Side-chain chemistry of a minibinder against a sigma-E family factor

A binder at this site had to cover leucine and aromatic side chains lying among arginines and acidic residues, and so to exclude water from nonpolar surface without stranding the neighbouring charges. The target was an RNA polymerase sigma-70 factor of the sigma-E family from Actinomycetes, possibly a single domain of it. All structures and outcomes described here came from computed predictions of the interface, with no affinity measured.

Target sequence: MTEFDTFARRELDGLLRYATVLTGDPDLARDLVQDVMVKAFRRWSLVSAADNQRAYVRTMVTRAFLSWRRSWAVRHVVLPFDELPEGPPTGDHAGAIAERDDALQRLRGLPRRQRSVLVLRYFERLTDNEIAEVLGCSPVTVRGYASRALATLRADPHPDFAVTSSIKEHS

Starting 65-residue minibinder: MEDVLEFLADPPKTFKEHKKAYKKLYKKYKKEYKKGNLSDEEKQTVSVLFFLYPVFLMLYGDEEN

The two are predicted to dock like this:
Amino acid sequence: MTEFDTFARRELDGLLRYATVLTGDPDLARDLVQDVMVKAFRRWSLVSAADNQRAYVRTMVTRAFLSWRRSWAVRHVVLPFDELPEGPPTGDHAGAIAERDDALQRLRGLPRRQRSVLVLRYFERLTDNEIAEVLGCSPVTVRGYASRALATLRADPHPDFAVTSSIKEHS
Amino acid sequence: MEDVLEFLADPPKTFKEHKKAYKKLYKKYKKEYKKGNLSDEEKQTVSVLFFLYPVFLMLYGDEEN
């Protein structure tokens, strides 16, 4: 089994989850991951030499997502989360799925660059300079995308906070 | 609340510290929410944390390190 095969077996499921979070579209996520894994195989000397192989390949997915420009063509694309992988059953499965699905829907409400900045900063733990390199823009622009993304999330609070506790009665 | 604002402005850069900070903040503010101790403005800020944490768990919840 090749070194690339070992990497692919280890990372594929996580990469699909990452791409699904990023794209909000399981079919697009699979297409991007397939394309990126082919490129990672062809460029294995570069990927294997990276300090963080997972982050390198996830950056490749992010750049592929940002360069994809067929938004009018995807009008026909079915965008259900029905195909999202469910984790193994552990404990209170229904509550965890509902919170996850709500969070994914709120991410889909963000423009691509704002969503990518949020994902890179908070989940990939990149600095604003590193995010700027991924996006091909300035760190000031990255901070602007982050500020707008956070403002959007604050304006539409998590369901636990939105109505049930602060806007109490129906009468 | 200063702790959530600091996290949102500049989260830890190592996986271990980031996971620990997320978990600590999420647990703390879920508890404060249940106690009714958060103002409307504080709820808006903390809701970002509550949004981010389930996605973090989806991506990294089964990692050992």

In the starting model, binder helix 3 laid F51, L52, V55 and L59 across a target surface that included V21, L107, Y122 and F123. Helices 1 and 2 met the target around R121 to R125, and the far end of helix 2 reached the target loop bearing D160 and F161. Each variant was made from the current lead, initially this design, and compared with it.

S47A, in helix 3, kept predicted binding about steady. Serine had rested against target P157, H158 and F161, whereas alanine reached only F161, suggesting that the hydroxyl and its extra contacts contributed little. The mutation was not retained.

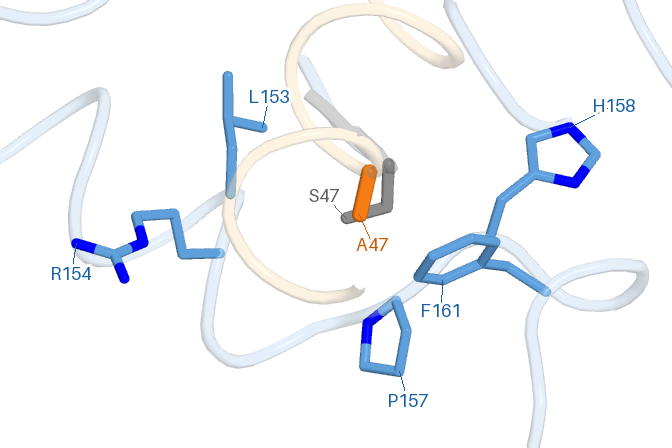
S47A near target P157, H158 and F161, with the old side chain gray, the new one orange and target residues blue. Only one of the repeated predictions is pictured each time, with dashes for its possible hydrogen bonds; only those that persist from model to model count as bonds in the text.

S47E+F51N+L52H rendered the binder far less potent in the prediction and was discarded. Binder F51 had lain against target A103, R106, L107 and L153, and binder L52 against target Y122 and F123, but the variant could not be placed reliably. Polar replacements probably suited this largely nonpolar surface poorly, although no single mutation could be blamed.

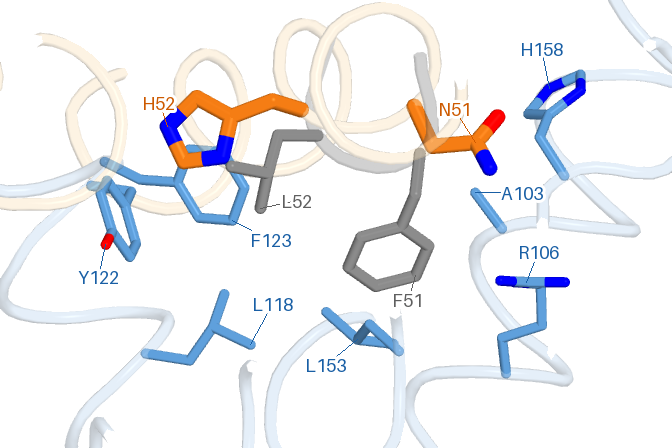
F51N and L52H laid onto the earlier design's pose, near target A103, R106, Y122 and F123.

S47H appeared neutral in the calculations, leaving the current lead unchanged. Histidine kept contact with target P157 and hydrogen-bonded to the backbone of target R154, while binder Y33 lost its bond to the backbone of target D160. Position 47 thus accepted both a smaller and a larger residue without evident benefit.

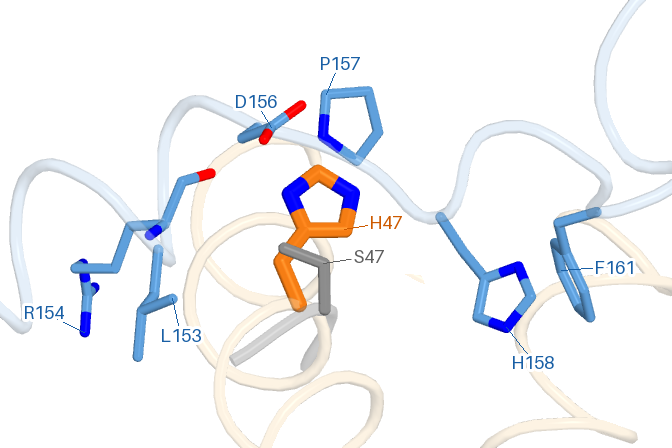
S47H beside target R154, P157, H158 and F161.

K43T+S47L+L52F, all in helix 3, was modelled as a strongly affinity-reducing change and was dropped. The original residues had touched the target's P157 to F161 loop and its Y122 and F123 rings; no dependable arrangement emerged for their replacements. Phenylalanine may have crowded those rings, but it was not tested alone.

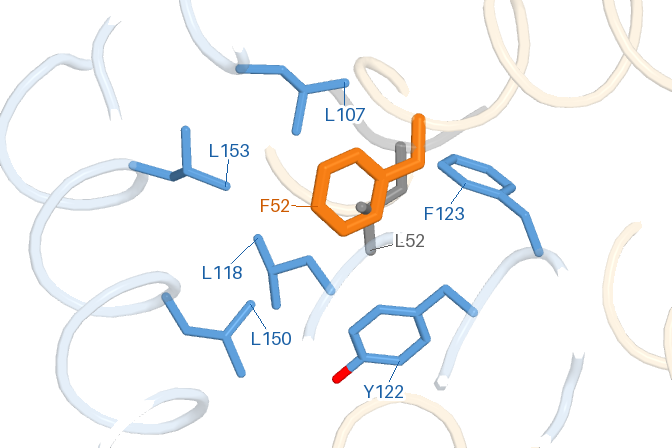
L52F among target L107, L118, Y122 and F123.

F15R, in helix 2, lowered predicted binding and was not kept. The phenyl ring had lain against target R125, whereas arginine brought a positive charge close to target R54. Lost packing and repulsion plausibly outweighed gains elsewhere, including a salt bridge from binder D62 to target R17.

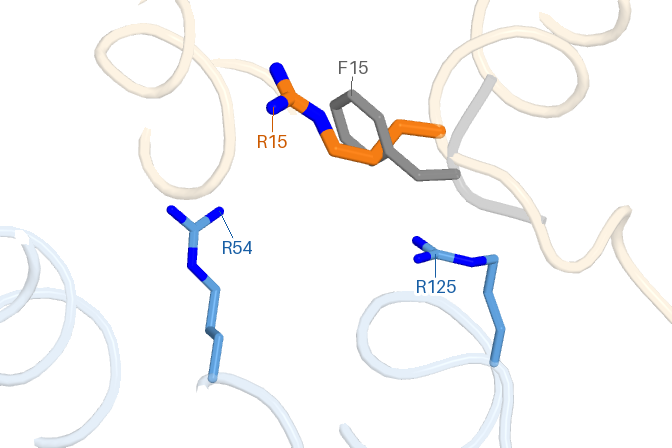
F15R with target R54 and R125.

H18K+F51V+L52R was predicted to leave the binder far less potent than the current lead and was rejected. H18, in binder helix 2, had hydrogen-bonded to the backbone of target Y122, and the other two residues had covered nonpolar surface. The variant's placement was uncertain, so a cavity at position 51 and a buried charge at 52 remained only possible explanations.

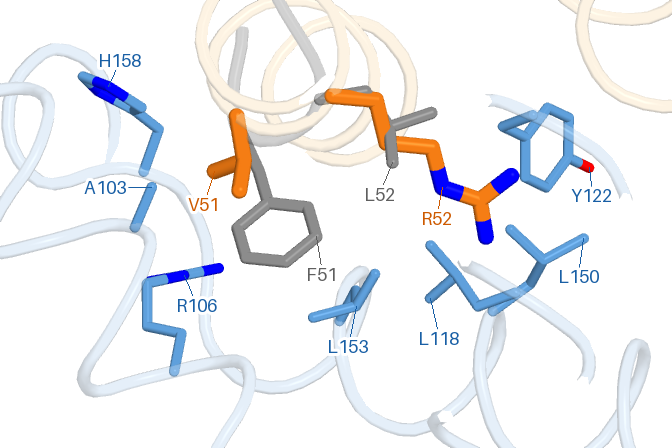
F51V and L52R superimposed on the earlier design's pose, near target A103, L118, Y122 and L153.

P54I appeared to boost computed binding and became the current lead. Both residues touched target E99, and the binder actually lost the polar links from its K30 and Y33 to target D160, so the contacts did not explain the gain. Proline lacks a backbone amide hydrogen, and replacing it may have allowed a more regular helix 3.

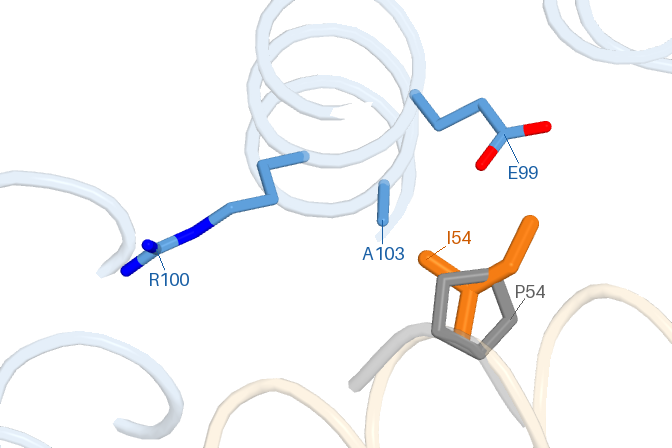
P54I beside target E99, R100 and A103.

In the modelled complex, T45I was an affinity-neutral change and was not carried forward. This helix 3 threonine had only grazed target R154. Isoleucine made fuller contact, but binder F50 lost its contact with target F161, perhaps cancelling any benefit.

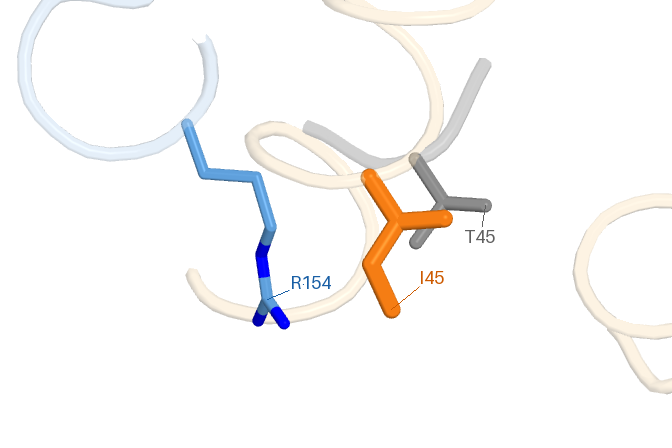
T45I next to target R154.

L8P+K13R+E63R sharply lowered predicted binding and was set aside. In binder helix 1, proline lost the backbone hydrogen bond that leucine had made to target Y122. In the binder's loops, position 13 left target T127, and position 63, formerly brushing target R54, now placed a like charge near it. Binder H18 also lost its bond to target Y122. Both helix distortion and repulsion could have contributed.

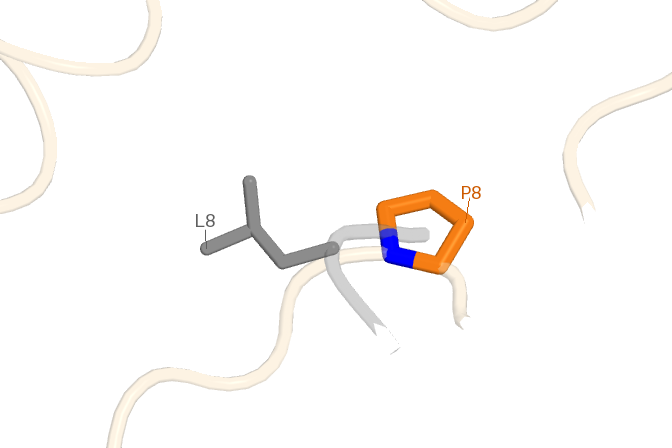
L8P with the old binder laid onto the new pose and no target residue near enough to be drawn.

L8M+F15Y+Y22F made the binder less potent in the model and was not adopted. Binder position 8 kept its backbone bond to target Y122, and position 15 stayed against target R125. Position 22, in helix 2, exchanged a hydrogen bond to the backbone of target Y122 for contact with target F123, while binder H18 stopped packing against target Y122. The costs of the mutations could not be separated.

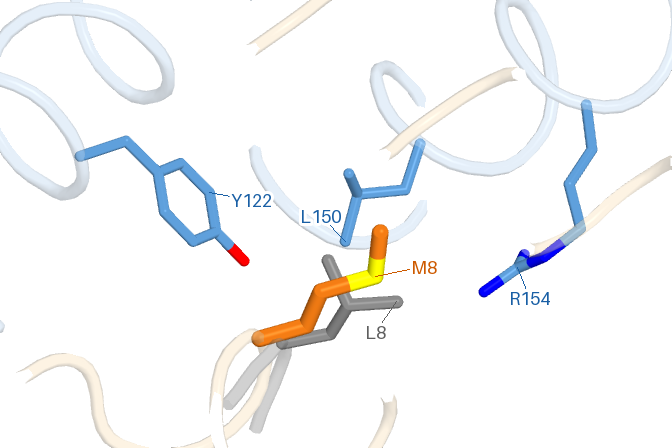
L8M near target Y122, L150 and R154.

Y22F+Y33L+Q44E appeared to compromise computed binding, so the current lead stood. Position 22 made the same exchange as before, and leucine at 33 preserved contact with target F161. Glutamate at 44, in helix 3, met target R154 more fully than glutamine had, though without a salt bridge. The missing hydroxyl at 22 and the smaller side chain at 33 were both plausible costs.

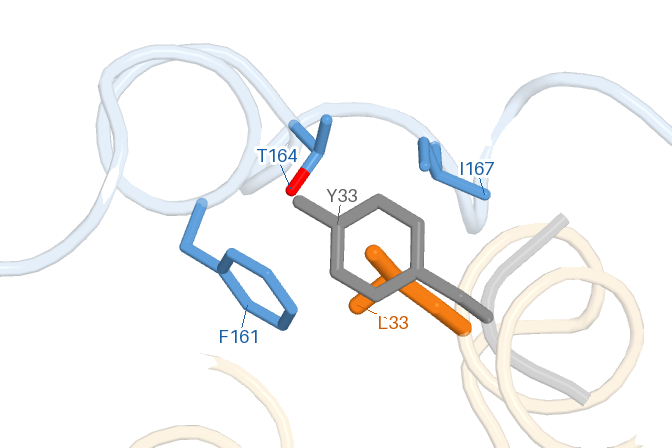
Y33L with target F161, T164 and I167.

L52R alone was a strongly affinity-reducing change in the prediction and was discarded. Leucine had nestled among target L118, Y122 and F123, and with arginine no reliable complex was obtained. Burying a long, charged side chain there was probably too costly. This mutation could have sufficed to explain the earlier loss with H18K+F51V+L52R.

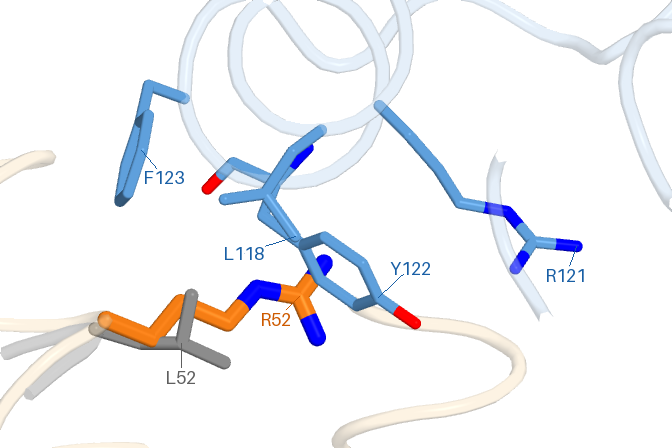
L52R laid onto the earlier design's pose, among target L118, R121, Y122 and F123.

F51L raised predicted binding and joined P54I in the current lead. Leucine retained the ring's contacts with target A103, R106, L107 and L153. Binder positions 51 and 52 both lost touch with target L118, while binder I54 gained target R100. A smaller, still nonpolar side chain may have let helix 3 settle more comfortably.

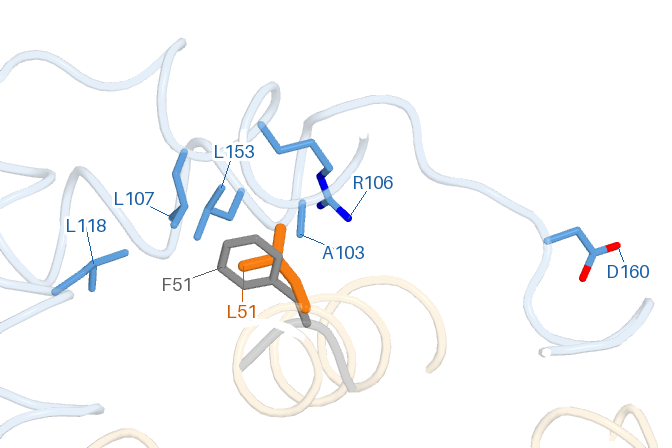
F51L among target A103, R106, L107, L118 and L153.

A9Y, in helix 1, was predicted to render the binder less potent and was not retained. Alanine had scarcely reached target R121; tyrosine lay against target L150, and binder K13 lost contact with target T127. Accommodating the ring may have shifted the adjoining binder loop.

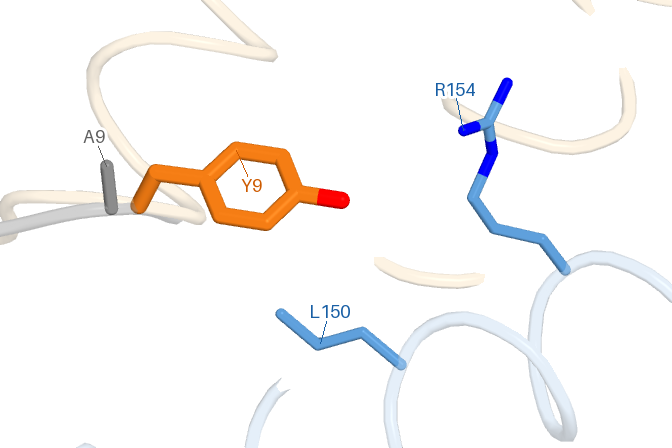
A9Y near target L150 and R154.

Q44E+V55L+M58N appeared to compromise modelled binding severely and was rejected. Along helix 3, position 44 moved from target R154 to P157, position 55 exchanged target V21 for A103 and L104, and position 58 kept target R100 but lost L104. Binder L51 and L52 also lost target L107 and F123, respectively. Extra bulk at 55 or polarity at 58 might have unseated the helix, though neither was isolated.

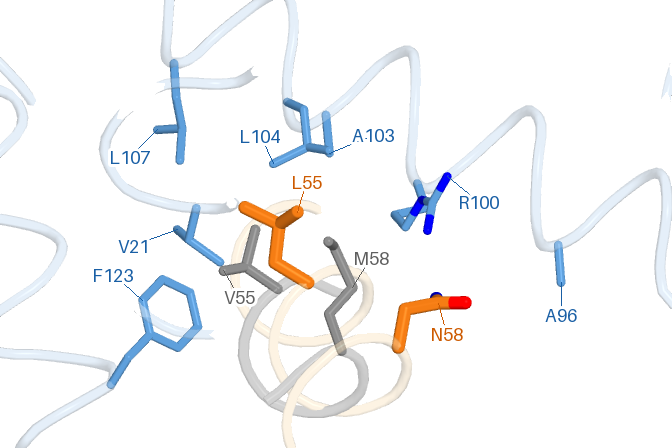
V55L and M58N with target V21, R100, L104, L107 and F123.

H18N+Y22F+Y33W, all in helix 2, was computed to be an affinity-enhancing change and became the current lead. Asparagine preserved histidine's bond to the backbone of target Y122, and phenylalanine again traded tyrosine's hydrogen bond for contact with target F123. Where binder Y33 had touched only target A162, tryptophan spread across target H158, D160, F161 and A162 and hydrogen-bonded to D160. This broader hold on the loop offered a likely explanation, but the credit belonged to the set, and Y22F had also occurred in two losing variants.

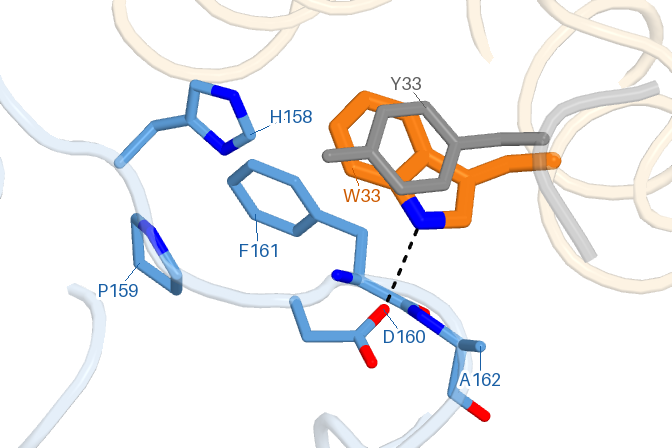
Y33W beside target H158, D160, F161 and A162.

L51E lowered predicted binding, and leucine was kept. Glutamate formed a salt bridge with target R106 and touched target F161, but gave up leucine's contact with target L107. The ion pair apparently failed to repay the lost nonpolar packing and the cost of stripping water from a carboxylate.

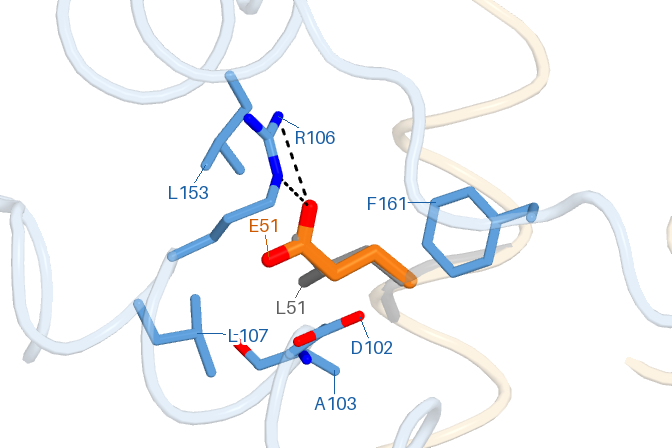
L51E among target A103, R106, L107 and F161.

N65G left the binder about equally potent in the prediction and was not adopted. Neither residue at the binder's C terminus made lasting contact with the target. The salt bridge from binder E63 to target R54 disappeared, suggesting that it had mattered little.

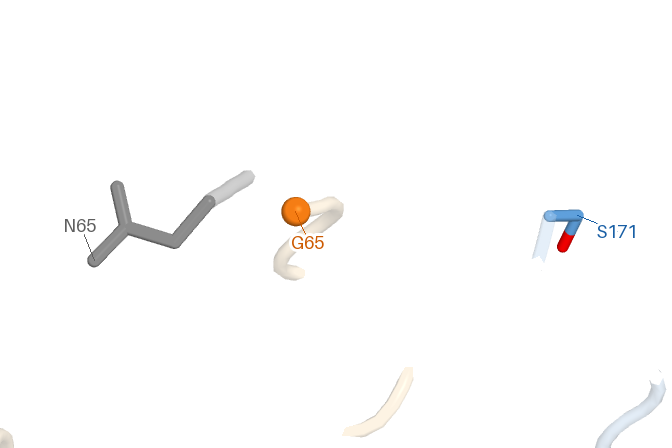
N65G with target S171.

The best design overall therefore carried H18N+Y22F+Y33W+F51L+P54I. It was predicted to bind far better than the starting design, and its interface was modelled with confidence.

Final sequence: MEDVLEFLADPPKTFKENKKAFKKLYKKYKKEWKKGNLSDEEKQTVSVLFLLYIVFLMLYGDEEN

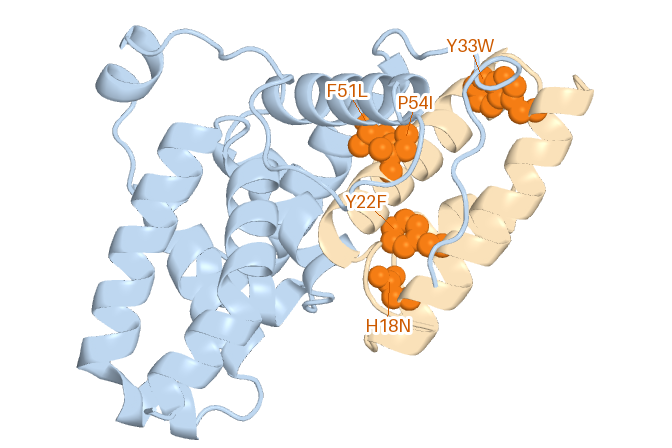
The whole final complex, with the target pale blue, the binder pale orange and side chains that differ from the start as orange spheres.

Taken together, the predictions favored a nonpolar face on binder helix 3: leucine at 51 against target A103 and L107, leucine at 52 against target Y122 and F123, and isoleucine in place of proline at 54. Binder V55, M58 and L59 continued that face, and binder Y60 hydrogen-bonded to target R58 and E124, although none was varied alone. Around this core, the favored design bonded to target Y122 through the backbone of position 8 and a polar side chain at 18, and kept an aromatic ring at 15 against target R125. Phenylalanine at 22 on target F123 and tryptophan at 33 on the target's H158 to A162 loop were favored in combination with asparagine at 18.

The predictions disfavored glutamate at binder position 51, even with a salt bridge available, arginine at 52, positive charge near target R54 and a bulky ring at 9. Single mutations at 45, 47 and 65 made little difference. Well-fitted nonpolar side chains at the centre of the site appeared to count for more in the models than added contacts at its edge.